# Antibody Fv design against Cas2

The target is the bacterial CRISPR-associated endoribonuclease Cas2.

Target sequence (residues unprefixed): MFVIISYDISEDKRRNRIFKILKDYGQWIQYSVFECDLDKEDYLKMRDRLERTIDKDEDSIRFYFLCANCQDKIEKIGGPDKLFQDSIII

Starting Fv (heavy H: and light L:, each numbered sequentially): VH: QVQLQQSGPEDVKPGASVKISCKASGYSIKKTYPEWNWVKQSPGKGLEWLAHIFAGVFTYYNPSLKSRATLTVDKSSSTVYLELRSLTSEDSSVYYCARSNIEDEIFGMEYWGQGTTVTVSS VL: DIVMTQTPSSLPVSLGDQASISCRSSQSLLRRNGRNSLEWYLQKPGQSPKLLIYKASNRASGVPDRFSGSGSGTDFTLKISRVEAEDLGIYYCFQERSEPYTFGAGTKLELK

The two are predicted to dock like this:
């Protein structure tokens, strides 16, 4: 399963916790955006951990599932290749 | 323990449709996210994966079906259906349903139905 | 589509022999989490397929330890340390890495 995750978390400690969870499952692409290539087991585990962490009244997480053909059509304009090297940006 | 019981054999003419059922029983295991699969085996040949539905959210049909199939689930009866339309002699096969036990961290088709023979003859 | 190539197509054995079946995928089955989405199935005559191995090397419930799976990426092997009569049948490898999921063509394990 290939899923793009975008999150909007209003409280800093919950946002840091969401980031740490997503680091276990996927690639940090940009601020508040992850790309995850998951088996079904890991998708279920990740979803459960995220759901237990958010405040449903203040926070949102969006899941965009891409088919194989659609994955090859992801386009990028700008952005440094080094966003993830030797640094953590939250 | 889960057991899968499929509907009986079908003998039909070219151009007809069939709807095969597969019922799960032995509900000692209530799973939140079942995965149902359908697998075809032509006489004297190997296995071909046809379709699945995972967690009621993800449905995929093998392009080899040429959009002639519909997979549906009746949650109240724990039954999955495969409808095959516009049948030809090439559809004469045994059709298996299979189910994965993902929540037990086993990621394979652990449960199989007994198979349903479909014969398409003029 | 990921093509699964099994060798040999037929494997004649005597009881007690070691048997080795190869499966090669046209694309890597390795996921970022280090797991391989590769399974092995046995189908005996007149029976439904049975899961033997999942995630390339894990035995399914009730599968004897004379069965072992190995390999990663594109090259996988199923070994039977001492073939018994109940092991005869057709073995299929299967990938669950990318839809459509695909089986190998099968390897028939049969007596000489």

All structures and binding effects here are inferred by computation, not observed.

## H:P34D

H:P34, in CDR-H1, has no steady contact with the target. The model says H:P34D leaves binding about where it was, so the starting design remains the baseline. The aspartate makes no steady contact either, which probably explains the indifference.

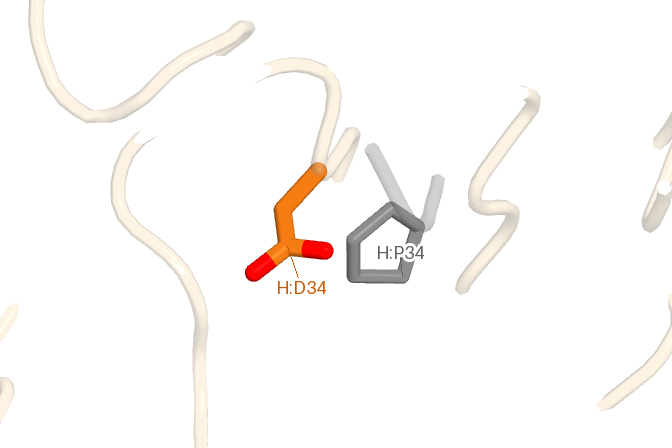
H:P34D, with no target residue near enough to draw, in the close-up colours: old side chain gray, new one orange, target blue. Throughout, dashed lines are the polar contacts of just the one model drawn; some don't hold up in repeat predictions, and the text doesn't count them.

## H:F54Y, H:F107R and L:R31K

H:F54 rests against M1, K40, Y43 and L44, and H:F107 against D39 and K40. L:R31 forms a salt bridge with D37, hydrogen-bonds to the L38 backbone and touches D39.

The predicted verdict is a loss. The mutant cannot be placed reliably on the target. Both phenylalanine sites become more polar and lysine offers fewer hydrogen-bond donors than arginine, so any of the substitutions could be responsible.

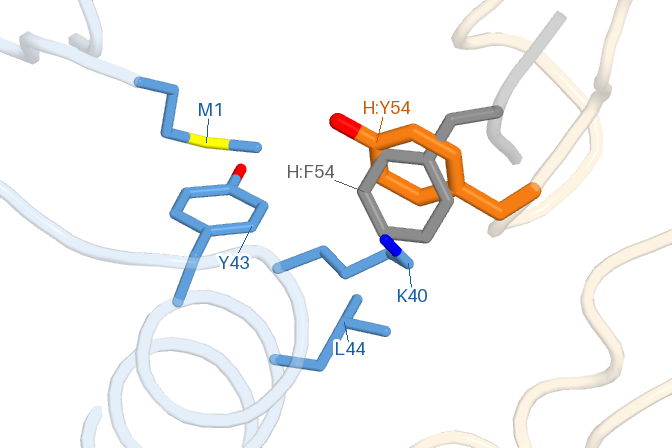
H:F54Y with target residues M1, K40, Y43 and L44.

## H:F107W and L:R35H

H:F107 lies against D39 and K40. L:R35, in CDR-L1, forms salt bridges with D39, E41 and D42, although it also sits near the positive K45.

Carrying both substitutions, the binder is predicted to bind less well than the baseline, and its position is uncertain. Histidine is shorter than arginine and mostly neutral, a poor match for an acidic cluster, but the bulk of tryptophan may also contribute.

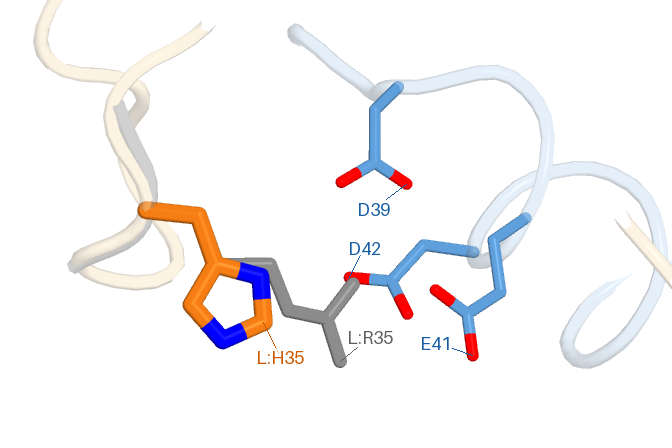
L:R35H, laid onto the earlier design's pose, with target residues D39, E41 and D42.

## H:F54V

H:F54, in CDR-H2, covers a largely nonpolar patch formed by M1, K40, Y43 and L44. The computed binding call for H:F54V is a loss, and no dependable binding arrangement emerges. Valine is still hydrophobic, but probably too small to span the patch as the ring does.

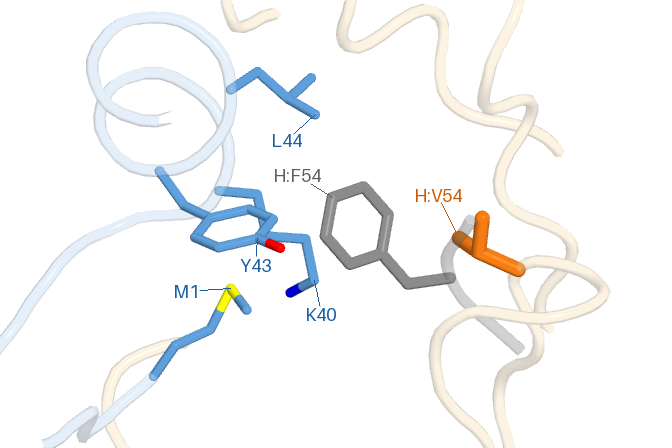
H:F54V, laid onto the earlier design's pose, with target residues M1, K40, Y43 and L44.

## H:P34S and H:I102F

H:P34 makes no lasting target contact, while H:I102, in CDR-H3, touches the helical residues K40, E41 and L44. This mutant is predicted to bind far better and becomes the baseline.

H:S34 still has no steady partner, and H:F102 lies against K40 and L44. Elsewhere, H:Y33 gains a hydrogen bond to E51, L:R35 settles against E41, and L:E96 against K40. A broad ring plausibly suits leucine and the hydrocarbon stem of lysine, though removing proline could also let CDR-H1 adjust. Neither substitution is tested alone.

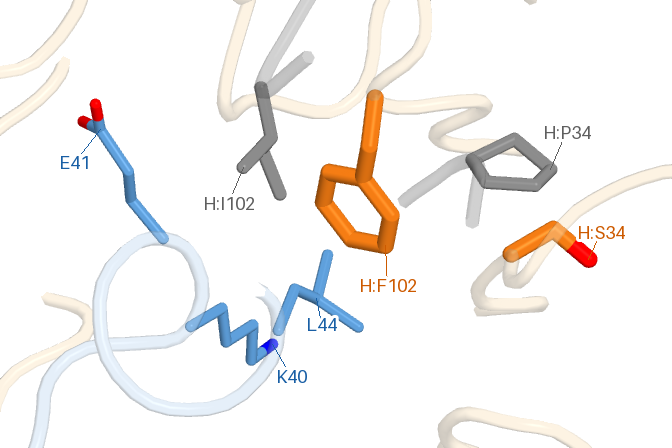
H:I102F and H:P34S with target residues K40, E41 and L44.

## H:F107N, L:R35S and L:E99L

In the new baseline, H:F107 contacts K40 and E41, L:R35 bridges to D39, E41 and D42, and L:E99 only grazes A68.

In predicted binding, this mutant is a large step backward, with no trustworthy placement on the target. Giving up both an aromatic surface and the charge facing the acidic cluster is a likely cause, though the individual effects cannot be separated.

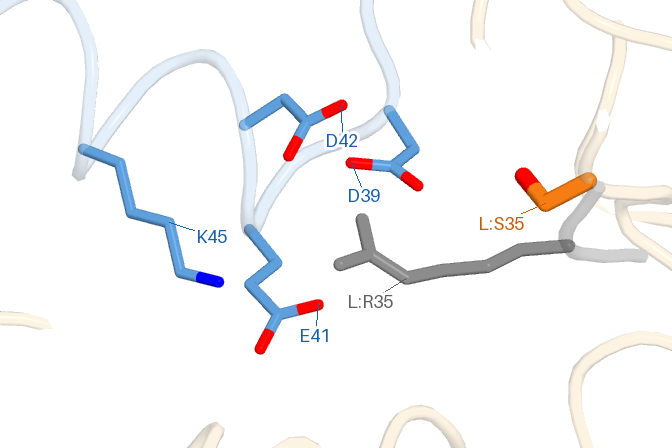
L:R35S with target residues D39, E41, D42 and K45.

## H:F58Y, L:R31I and L:Y101F

H:F58 rests on F65. L:R31 pairs with D37, hydrogen-bonds to the L38 backbone and lies along L38 and D39. L:Y101 hydrogen-bonds to K40.

The model says these substitutions weaken the interface. H:Y58 keeps the F65 contact, but L:I31 only brushes D37, L38 and D39. L:F101, lacking the hydroxyl, hardly meets K40, and L:E96 no longer presses against that lysine. The light-chain substitutions seem the likelier cause, since they surrender polar bonds and add little packing.

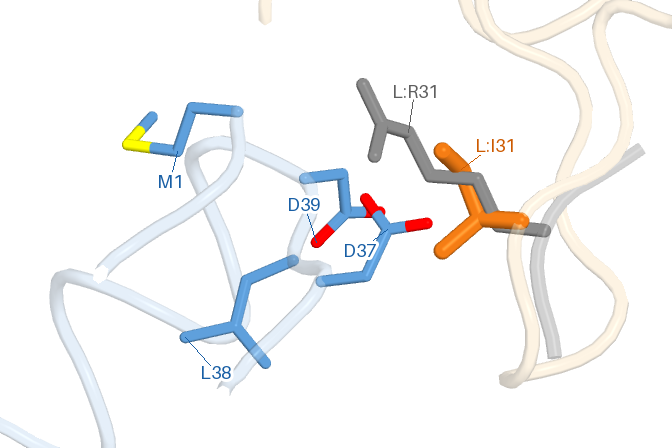
L:R31I with target residues M1, D37, L38 and D39.

## H:H52D, L:R35N and L:Y101F

H:H52 makes marginal contact with K40, L:R35 engages D39, E41 and D42, and L:Y101 hydrogen-bonds to K40. The predicted verdict is a large loss.

H:D52 gains a salt bridge to K40, and L:R32 now touches G26. However, L:N35 only skims D39 and E41, and L:F101 loses its hydrogen bond. The H:Y33 bond to E51 also goes, as does the packing of H:Y60 against C67 and of L:E96 against K40. The new ion pair apparently cannot repay these losses.

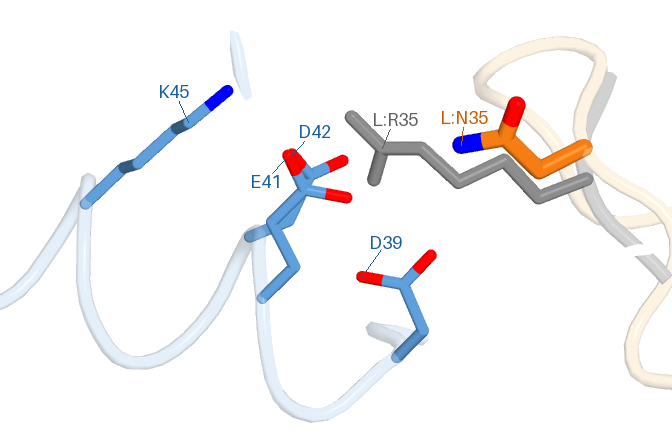
L:R35N with target residues D39, E41, D42 and K45.

## H:H52E, L:R31K and L:E99F

H:H52 and L:E99 sit just within reach of K40 and A68, respectively, while L:R31 binds along D37, L38 and D39.

With these substitutions, the binder's predicted binding is severely impaired. The complex is too uncertain for contacts to explain why. Both mutants containing L:R31K do poorly, but each carries other changes, so the lysine cannot be singled out.

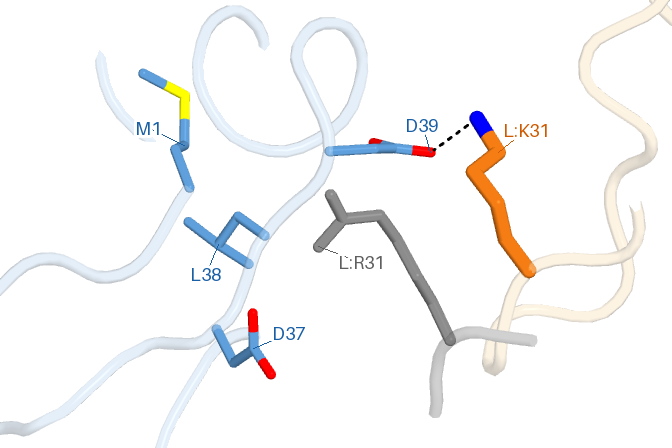
L:R31K with target residues M1, D37, L38 and D39.

## L:R35Y

L:R35 lies against E41 and forms salt bridges with it, D39 and D42. The computed call for L:R35Y is a large loss, and the Fv finds no convincing position.

This substitution isolates the site. Tyrosine has size and a hydrogen-bond donor but no positive charge, which suggests that the clustered carboxylates need a cation. The mutants with histidine, serine or asparagine here fit that reading.

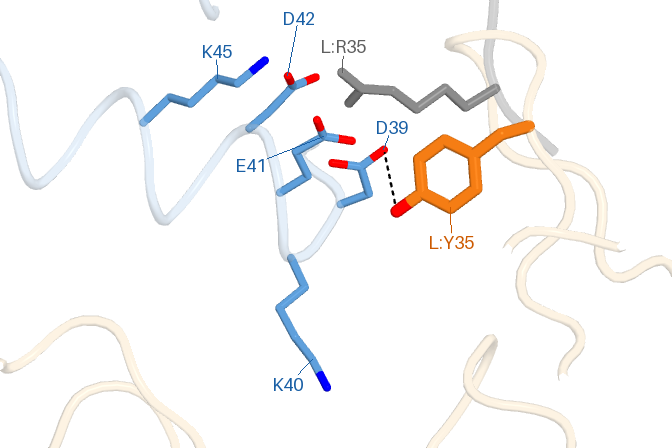
L:R35Y with target residues D39, K40, E41, D42 and K45.

## H:Y33F and H:F58L

H:Y33 lies against L44 and R47 and hydrogen-bonds to E51, while H:F58 contacts F65. This mutant is predicted to bind worse than the baseline.

H:F33 keeps its packing but cannot bond to E51. H:L58 still reaches F65, and H:Y60 loses its contact with C67. Either the missing hydroxyl or the missing ring could account for the decline.

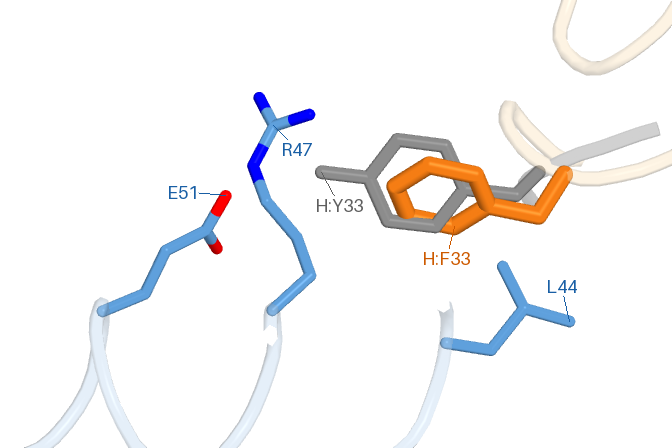
H:Y33F with target residues L44, R47 and E51.

## H:F107H, L:R35I and L:S98M

H:F107 rests against K40 and E41, L:R35 pairs with the acidic cluster, and L:S98 has only a glancing contact with A68.

In modelled binding, the combination falls far behind the baseline, and its placement is unreliable. Isoleucine cannot form salt bridges, so the result agrees with L:R35Y, although the other substitutions may add to the damage.

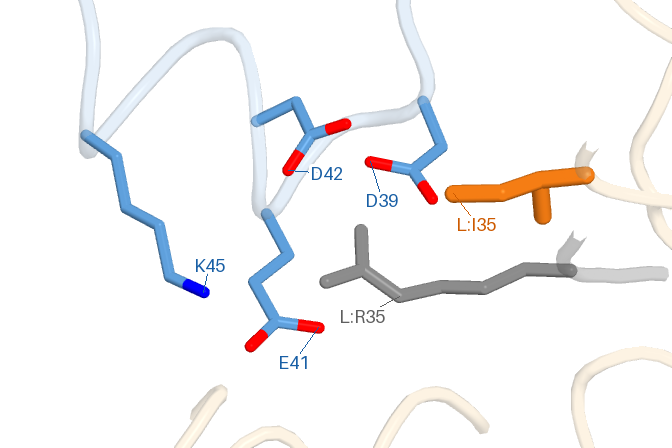
L:R35I with target residues D39, E41, D42 and K45.

## H:F58L and L:E96N

H:F58 touches F65, and L:E96, in CDR-L3, lies against K40 and forms a salt bridge with it. The model says this pair weakens the interface.

H:L58 stays on F65, but L:N96 has no steady contact. H:H52 picks up a hydrogen bond to K40, while L:R31 loses its bonds to D37 and L38 and H:Y60 leaves C67. Removing a charged partner of K40 probably hurts, but H:F58L may share the cost.

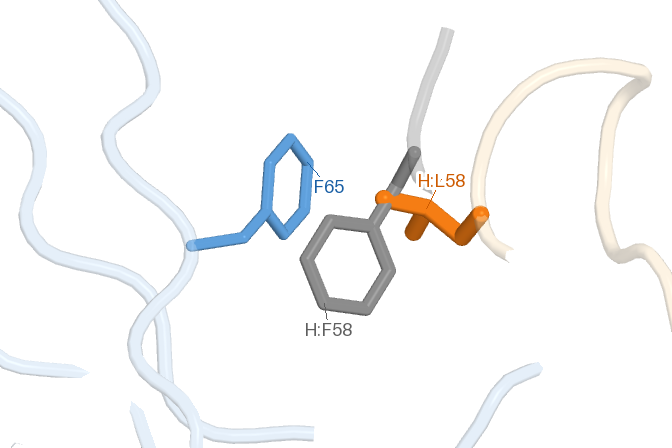
H:F58L with target residue F65.

## H:Y33F

H:Y33 sets its ring against L44 and R47 and its hydroxyl toward E51. The predicted verdict on H:Y33F alone is neutral, and the baseline stays.

Phenylalanine preserves the packing, so the E51 hydrogen bond appears dispensable. This points to H:F58L as the costly part of the earlier H:Y33F and H:F58L pair, perhaps because F65 is better matched by another aromatic ring.

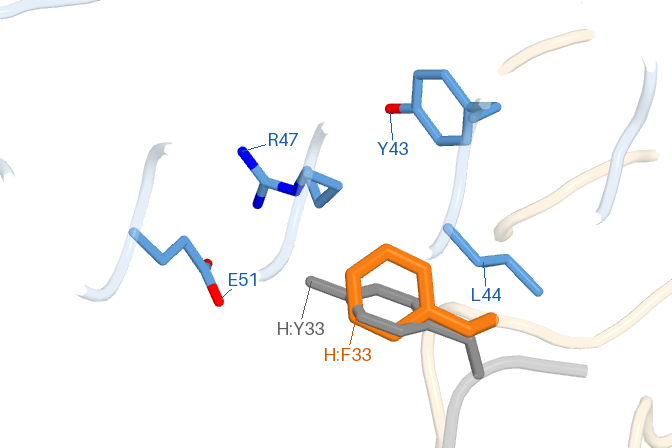
H:Y33F with target residues Y43, L44, R47 and E51.

## H:F54W and H:F107G

H:F54 contacts M1, K40 and Y43 in this baseline, and H:F107 contacts K40 and E41. Carrying both substitutions, the binder is expected to bind more weakly.

H:W54 keeps those partners and also reaches L44, whereas H:G107 makes no steady contact. H:F58 now meets Y43 and H:E105 meets E41, but the H:Y33 bond to E51 and the packing of H:Y60 against C67 and L:R31 against L38 disappear. Removing the ring at H:107 is a plausible cause, though a cost from tryptophan cannot be excluded.

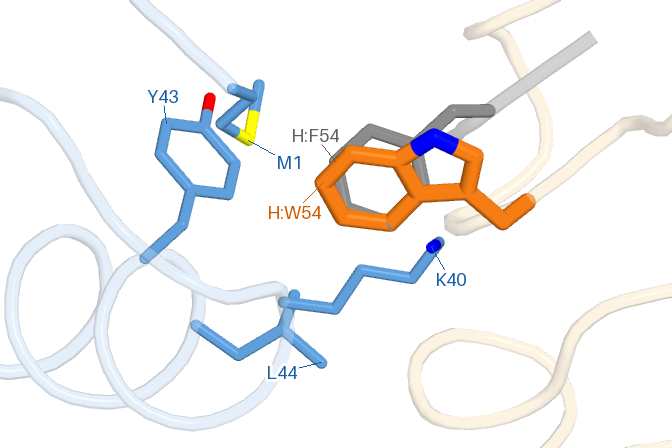
H:F54W with target residues M1, K40, Y43 and L44.

## L:N33R

L:N33, in CDR-L1, hydrogen-bonds to D39 and D42. The computed binding call for L:N33R is a loss.

Arginine forms a salt bridge with D42 and bonds to the D24 backbone, but gives up D39. L:R31 also loses its hold on L38, and H:Y60 its contact with C67. Even beside acidic residues, the longer, charged side chain seems to disturb a fit that compact asparagine supports.

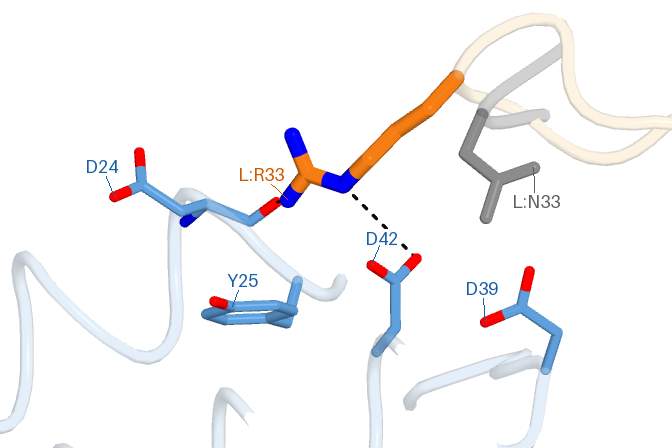
L:N33R with target residues D24, Y25, D39 and D42.

## L:R31Y

L:R31 forms a salt bridge with D37, bonds to the L38 backbone and lies along L38 and D39. The L:R31Y mutant is predicted to bind better and becomes the baseline.

Tyrosine lies across D37, L38 and D39 and hydrogen-bonds to the M1 backbone. The salt bridge and the L38 bond are gone, as is the packing of H:Y60 against C67. A flat ring with a polar tip may suit this surface better than a charge does, consistent with the poor showing of the isoleucine and lysine mutants.

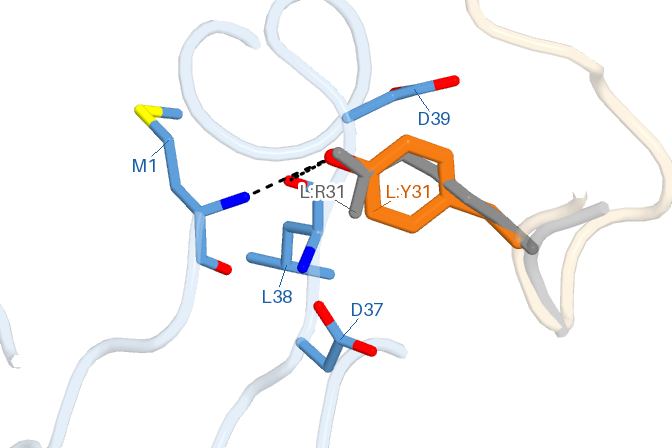
L:R31Y with target residues M1, D37, L38 and D39.

## H:T32R, H:Y60N and L:S98R

H:T32 has no steady target contact, H:Y60 now only brushes C67, and L:S98 grazes A68. In predicted binding, this mutant improves on the baseline, and all its substitutions are kept.

H:R32 forms a salt bridge with E51 despite the nearby positive R47, and L:R98 hydrogen-bonds to Q71. H:N60 remains marginal at C67. H:V57 gains contact with F65 and H:F58 with M1 and L66, while L:Y101 loses its bond to K40. The long arginines and the added CDR-H2 packing plausibly widen the interface, but no substitution can be credited alone.

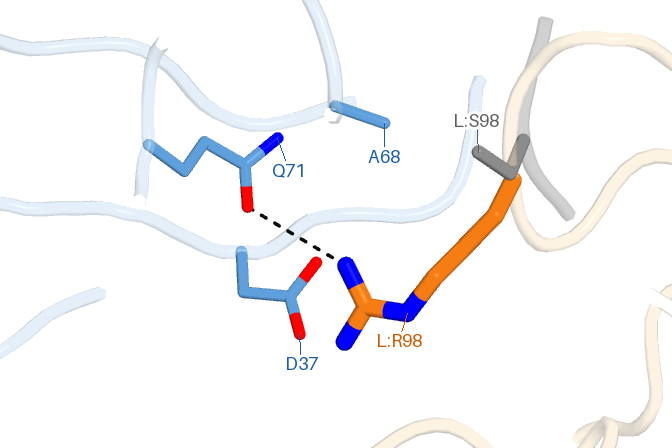
L:S98R with target residues D37, A68 and Q71.

## What Cas2 wants from a binder

The best design carries H:T32R, H:P34S, H:Y60N, H:I102F, L:R31Y and L:S98R. It is predicted to bind far better than the starting Fv, and its interface is modelled with confidence.

Final sequence: VH: QVQLQQSGPEDVKPGASVKISCKASGYSIKKRYSEWNWVKQSPGKGLEWLAHIFAGVFTNYNPSLKSRATLTVDKSSSTVYLELRSLTSEDSSVYYCARSNFEDEIFGMEYWGQGTTVTVSS VL: DIVMTQTPSSLPVSLGDQASISCRSSQSLLYRNGRNSLEWYLQKPGQSPKLLIYKASNRASGVPDRFSGSGSGTDFTLKISRVEAEDLGIYYCFQERREPYTFGAGTKLELK

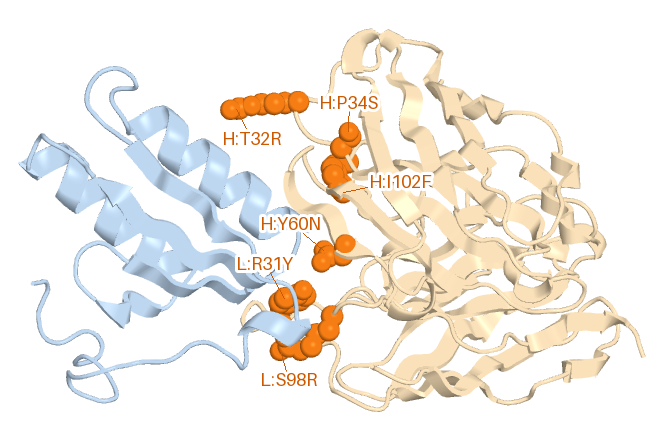
The final complex, with the target pale blue, the binder pale orange and side chains that differ from the start as orange spheres.

The predictions favor a binder centred on K40 and its neighbours. The lysine's charge is met by H:E35 and L:E96, while aromatic rings at H:33, H:54, H:102 and H:107 cover its stem and the surrounding M1, E41, Y43, L44 and R47. Another ring at H:58 appears to suit F65.

The acidic D39, E41 and D42 favor arginine at L:35, supported by L:K55 and the short, neutral L:N33. Along D37 to D39, tyrosine is preferred at L:31, with L:R97 still pairing with D37. Arginines reaching E51 and Q71 belong to a favored combination, though their separate value is unknown.

The predictions argue most strongly against removing the charge at L:35. They also disfavor shrinking H:F54 to valine or lengthening L:N33 to arginine. Replacing H:F107 or L:E96, or putting leucine at H:58, looks risky, but that evidence comes from combined substitutions. An added salt bridge is not enough on its own if it unsettles the contacts around it.